Nanobody variants against an archaeal prefoldin beta subunit

The target is prefoldin subunit beta, from Archaea: MRLLKEGLKITSSEIPPQIQQQIIRMQQLQQSLELLISQRTQLEIQLRETEMALKELEGVKPEDAVYKIVGPLLVKADPSKVKGELEDLKVSIDTRIKTLKRQEERSRQQLEEMREKIQAALQGGVSPAG

The starting nanobody, numbered sequentially along its chain, is: EVQLVESGGGLVQPGGSLRLSCAASGFSLSSAGYIHWVRRAPGKGEELVARIDIRSGSTYYADSVKGRFTISADISKNTAYLQMNSLRVEDTAVYYCARSFLNFLIFPADGGSGHWGQGTLVTVSS

Here is the predicted structure of the unmutated complex.
Amino acid sequence: MRLLKEGLKITSSEIPPQIQQQIIRMQQLQQSLELLISQRTQLEIQLRETEMALKELEGVKPEDAVYKIVGPLLVKADPSKVKGELEDLKVSIDTRIKTLKRQEERSRQQLEEMREKIQAALQGGVSPAG
Amino acid sequence: EVQLVESGGGLVQPGGSLRLSCAASGFSLSSAGYIHWVRRAPGKGEELVARIDIRSGSTYYADSVKGRFTISADISKNTAYLQMNSLRVEDTAVYYCARSFLNFLIFPADGGSGHWGQGTLVTVSS
């Protein structure tokens, strides 16, 4: 096992067991952060698509036609009902994105704190207090 | 200004082939969700003929054209295509291309023929 950066190499057999467990925990937190980022990125794509659909609906006049695609069929839809549903979806997605961003920031701060403690412990020879 | 311009229609005999083009301007096809081909036969309503998801390349075809028509997109030319083979008299229609967001098509009543695309007439007749 090597630390993630720098040219300094330490074999895993030279790392104290308590530091090895902290490295495993840090790797788990990194994986959790990557999942959060992936989920948020997918939601941001969905948000953009929802916003574009709402923008198109804002230009819809009463005489215009909106169709829902159902398999091979085009089914006429009520523009005001569709707009309401998309507005609700937008709020829901936006709220979830904000929650994920807060979780990401907390995870990044925890990762940086753990990285600093592990690095100090390996250089100074004393494990940080938990 | 966002536009889709259809071309490539014409008169063709049964069994023949045509390739329709849908040139996009004012936006990049790479940013579109879906591009659709829809047709209107004389005295009939709209039929969804084919759809391509620009991001994944996934396609859908109506049963009436499956195996005969192929939808595609060329991002570098900002153009979508409908290759129509083994044409039949019942394929006679004005063909339109459209983009959509999510599962909705919007057809503004104002503006020219260009809000879907202006359409291109395909006539299949012996």

Every structure and outcome here is a prediction, and none comes from a binding experiment.

The first round makes R55T+I106V+F107H. Binder R55, in CDR2, forms a salt bridge with target E49. In CDR3, I106 lies against target E56, L57, V60 and V66, while F107 pairs its backbone with target A65 and rests on Y67. Expected affinity is essentially unchanged, so the starting design stays. T55 loses the bridge, V106 reaches only V60, and H107 keeps the old contacts. Apparently the salt bridge and some packing can be spared, although the replacements could mask one another.

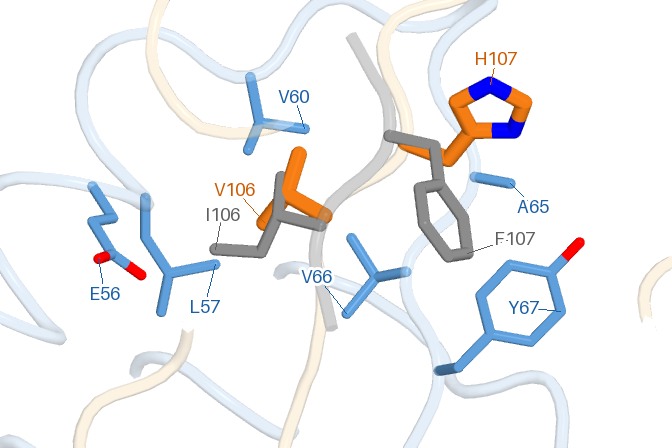
I106V and F107H near target E56, L57, V60, A65, V66 and Y67, with old side chains gray, new ones orange and target residues blue. In every panel, a dashed line is a polar contact in that particular model; the text follows the consensus of the predictions, so the two can differ.

Round two tries S28T, at a CDR1 serine with no stable contact to the target. The modelled interface neither improves nor deteriorates, and serine is retained. The threonine cannot be placed reliably, which leaves little to interpret.

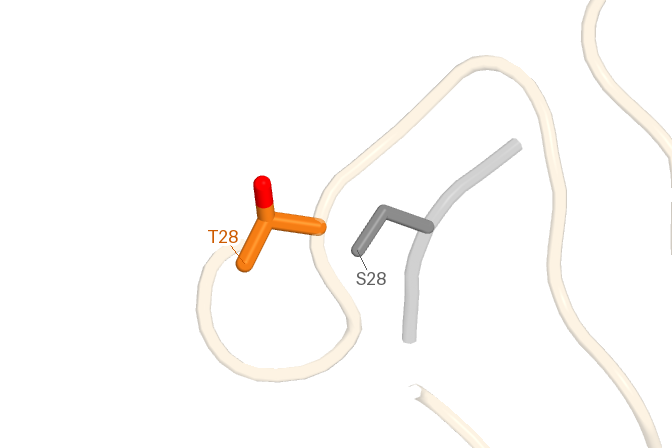
S28T, with no target residue near enough to draw.

Next comes L102T in CDR3, where the leucine leans on E49 and T50 of a target helix. Predicted affinity holds level, and the leucine stays. Threonine only grazes those residues. Elsewhere, binder F101 reaches target E49 and binder S113 hydrogen-bonds to target E56, while binder A109 loses its packing against target E63. These gains and losses may cancel.

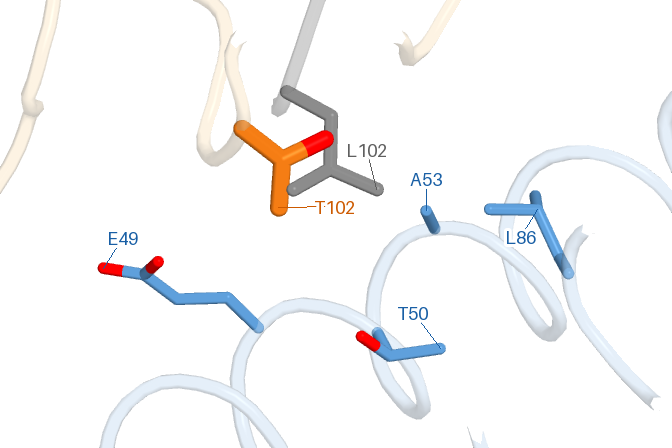
L102T beside target E49, T50, A53 and L86.

R51K replaces a CDR2 arginine that just brushes target I69 and G71. The modelled interface is about as good as before, and the replacement is set aside. Lysine keeps the charge but makes no lasting contact, suggesting that the arginine's light touch contributes little.

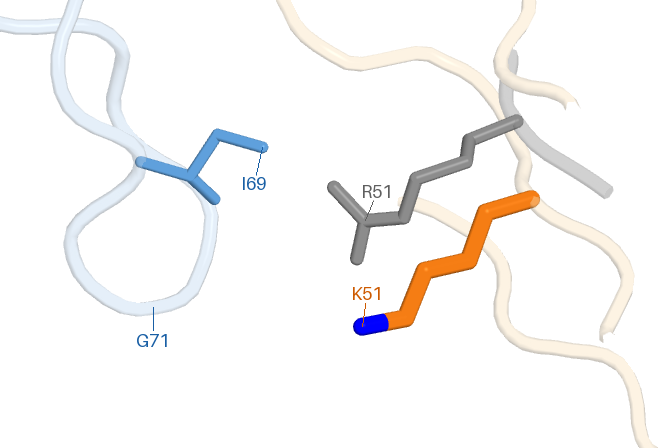
R51K with target I69 and G71.

Round five tests F107T, removing the binder ring that rests on Y67 in a target strand. No real shift in affinity is expected, so the start remains the best design so far. Threonine gives up the Y67 packing but keeps the backbone hydrogen bond to target A65. The ring seems dispensable, perhaps because the main chain does the holding here.

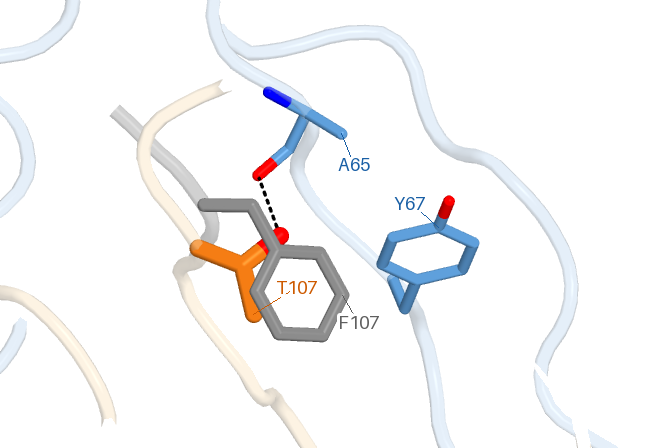
F107T beside target A65 and Y67.

F107R replaces the same phenylalanine, with its backbone bond to target A65 and its ring on Y67. The modelled interface improves greatly, and R107 is carried forward. Arginine keeps the backbone bond and loses the ring contact. Nearby, binder F104 moves from target K68 onto A53 and L57, and binder I106 lets go of target V66.

Losing the ring is unlikely to be the explanation, since threonine loses it too. The positive charge may suit a stretch of target that carries the acidic E63 and D64, or the loop may settle more favorably. R107 shows no salt bridge, however, so both ideas are inferences.

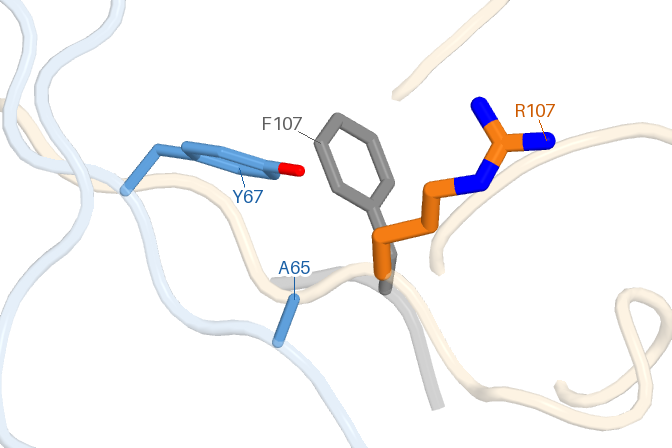
F107R beside target A65 and Y67.

Round seven combines N103F+I106K+H115R in CDR3. Binder N103 pairs its backbone with target I69, I106 sits against target E56, L57 and V60, and H115 touches and hydrogen-bonds to target E56. The combination is expected to reduce affinity sharply and is dropped. None of the new residues can be positioned with confidence. Lysine at 106 is a plausible culprit, because burying a charge against leucine and valine is costly, but the other replacements cannot be cleared.

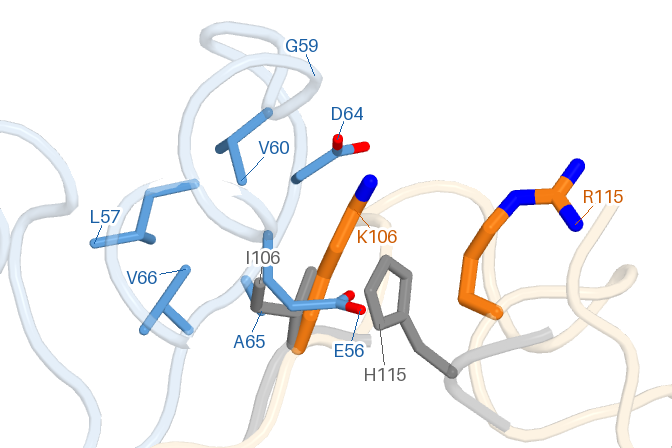
I106K and H115R near target E56, L57, V60, D64 and V66.

F104I changes a CDR3 ring that, in the best design so far, lies among the target's helical residues A53, L57, V82 and L86. This is expected to enhance affinity, and I104 joins R107. Of those partners, isoleucine keeps only V82. A compact hydrophobic side chain might sit more easily between the backbone-paired binder residues 103 and 105, but the contacts themselves do not explain the gain.

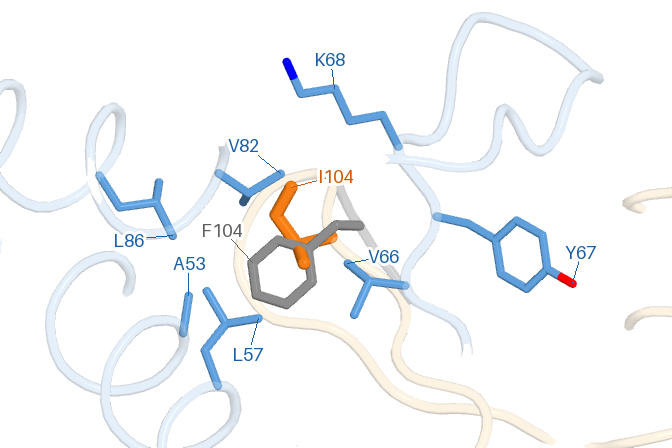
F104I among target A53, L57, K68, V82 and L86.

Round nine makes S31T+R55H+N103S. Binder S31, in CDR1, grazes target R48, R55 now rests on target I45, and N103 has its backbone bond to target I69. The modelled interface deteriorates, and none is kept. T31 loses its faint contact, while H55 still meets I45 and S103 still pairs with I69. So little changes that the cause is unclear. Position 103 is also replaced in round seven, which raises suspicion, but neither round isolates it.

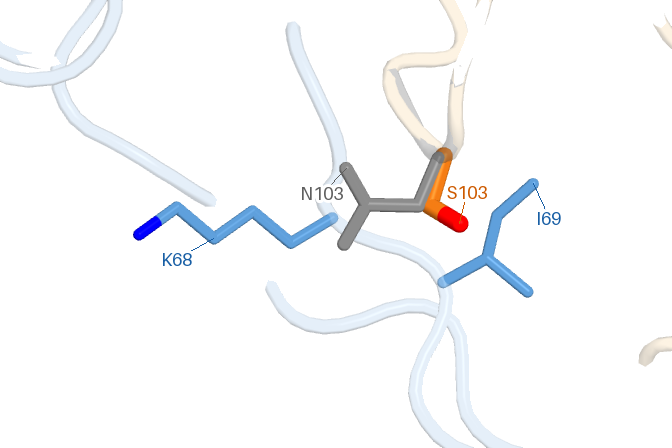
N103S next to target K68 and I69.

D53R+F101Y+A109S follows. Binder D53, in CDR2, has no steady partner, F101 covers target M52, A53 and E56, and A109 touches target E63 and makes a backbone hydrogen bond to D64. Expected affinity stays about where it is, and the set is not adopted. R53 forms a salt bridge with target E49, Y101 trades A53 for E49, and S109 behaves like alanine. Binder L102 also gains target A53, and binder I104 gains target K68. The added contacts bring no net benefit, possibly because an exposed salt bridge barely repays the cost of displacing water.

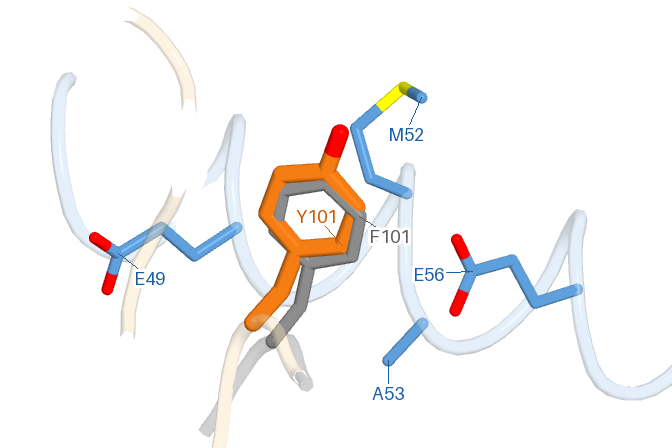
F101Y against target E49, M52, A53 and E56.

Round eleven takes F101Y alone, at the ring lying on target M52, A53 and E56. The modelled interface is no better and no worse, so the best design so far stands. Tyrosine preserves those contacts and extends to target E49. This helix face appears to accept either aromatic ring, with little reward for the hydroxyl.

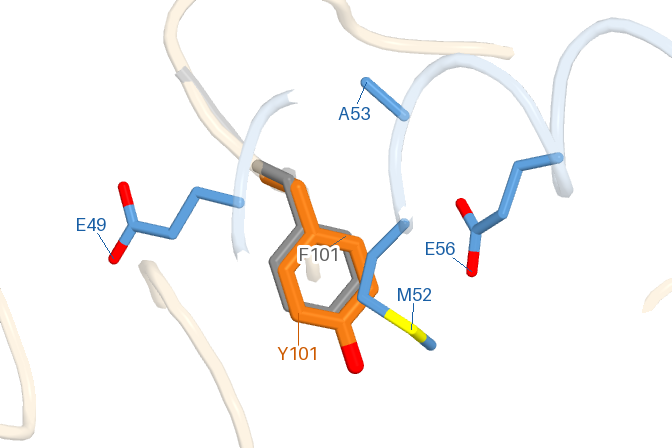
F101Y with target E49, M52, A53 and E56.

D110Q removes the CDR3 carboxylate that forms a salt bridge with K61 in a target loop. Affinity is predicted to be much the same, and aspartate remains. Glutamine finds no stable partner. The bridge probably adds little, as is common when a flexible lysine can be satisfied by water instead.

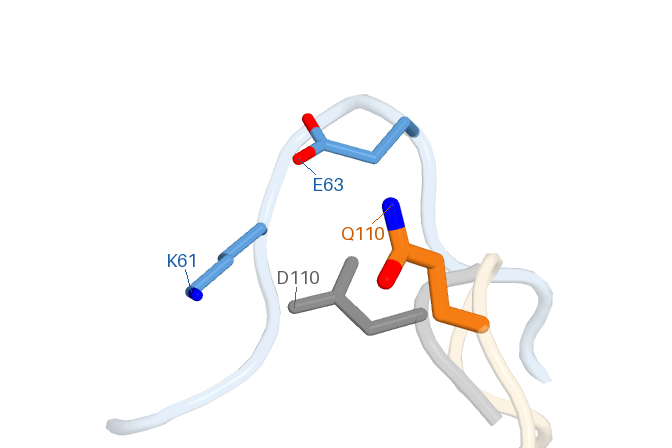
D110Q near target K61 and E63.

In round thirteen, N103D alters the binder residue whose backbone pairs with target I69. The modelled interface holds steady, and asparagine is kept. The backbone bond survives, and binder I104 picks up target K68. Aspartate has nearly the shape of asparagine, which may be why it is tolerated, though its charge earns nothing evident from that nearby lysine.

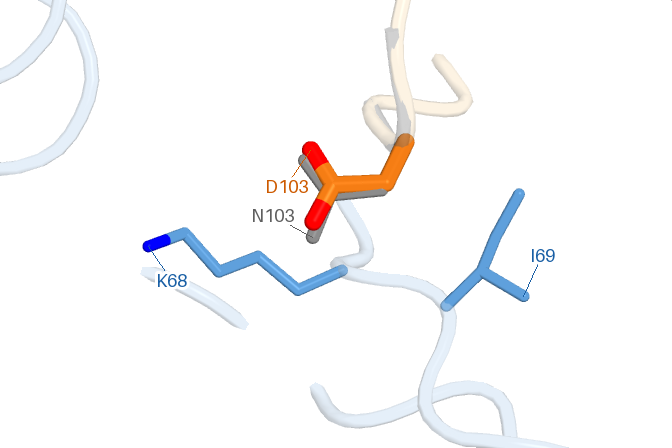
N103D next to target K68 and I69.

R55S+A109S+D110N changes the binder residues that respectively rest on target I45, meet target E63 and D64, and bridge to target K61. Together they leave expected affinity about level and are not carried forward. S55 and N110 lose touch with the target, while S109 retains both the packing and the backbone bond. This agrees with the earlier signs that the side chains at 55 and 110 are peripheral.

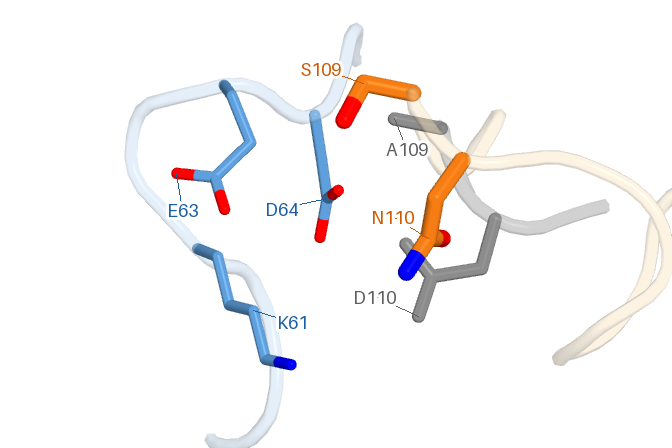
A109S and D110N beside target K61, E63 and D64.

I104Y puts a ring where the binder's isoleucine touches target V82. There is no clear change in predicted affinity, and isoleucine stays. Tyrosine reaches target K68 as well as V82, while binder Y60 loses target P72. Since tyrosine matches isoleucine, small size alone cannot account for the advantage over phenylalanine. How each side chain is seated may matter more, as neither presses on target A53 and L57 the way the displaced phenylalanine does.

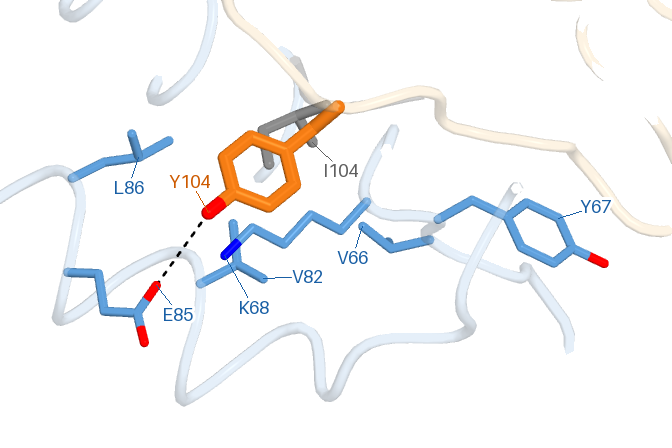
I104Y among target K68, V82, E85 and L86.

Round sixteen makes L29I+D53Y+F101Y. Binder L29, in CDR1, and D53 have no persistent target contacts, and F101 lies on target M52, A53 and E56. The modelled interface improves, and all three are kept. I29 still has no partner, Y53 both packs against and hydrogen-bonds to target E49, and Y101 adds E49 to its contacts. F101Y is neutral alone, so Y53 is an attractive explanation: its ring can cover the glutamate's aliphatic stem, whereas R53 offers only a charge pair. Still, no variant isolates it, and I29 or cooperation between the tyrosines could contribute.

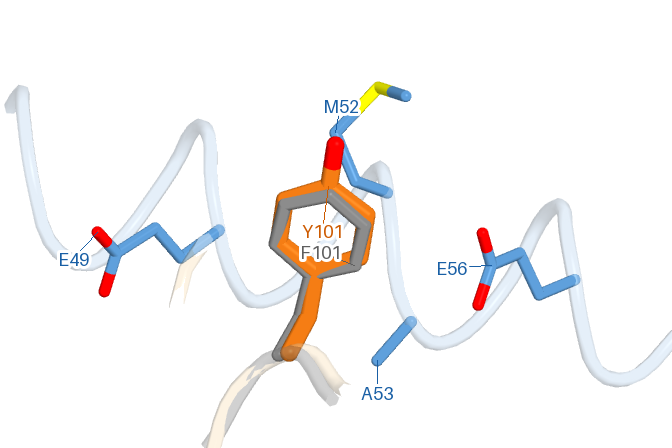
F101Y alongside target E49, M52, A53 and E56.

The best design overall carries L29I+D53Y+F101Y+F104I+F107R, a combination expected to enhance affinity greatly over the start, with moderate confidence in the modelled interface. Its sequence is: EVQLVESGGGLVQPGGSLRLSCAASGFSISSAGYIHWVRRAPGKGEELVARIYIRSGSTYYADSVKGRFTISADISKNTAYLQMNSLRVEDTAVYYCARSYLNILIRPADGGSGHWGQGTLVTVSS

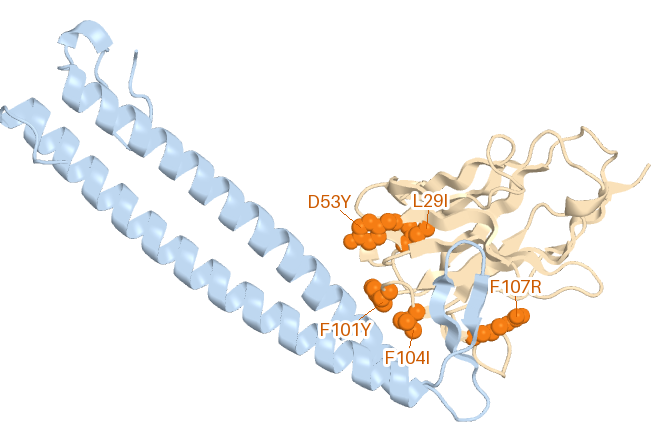
The whole final complex, with the target pale blue, the binder pale orange and the side chains that differ from the start as orange spheres.

Against this target, the predictions favor a CDR3 that runs alongside the target strand, with binder 103, 105 and 107 pairing backbones with target I69, Y67 and A65, and binder 109 bonding to target D64. Largely hydrophobic packing surrounds that pairing: binder L105 on target I69 and L74, binder I106 on target E56, L57 and V60, and framework V38 and W116 on target L74. Of the residues tried, arginine is favored at 107, isoleucine or tyrosine at 104, and asparagine or aspartate at 103. On the target helix from E49 to E56, the models accept either aromatic ring at binder 101 and favor tyrosines at 53 and 101 in company with I29.

The predictions give little reason to chase salt bridges to target E49 or K61, which come and go without clear effect. They argue for caution with a charge at binder 106 and with phenylalanine or serine at 103, though these warnings rest on rounds with several replacements.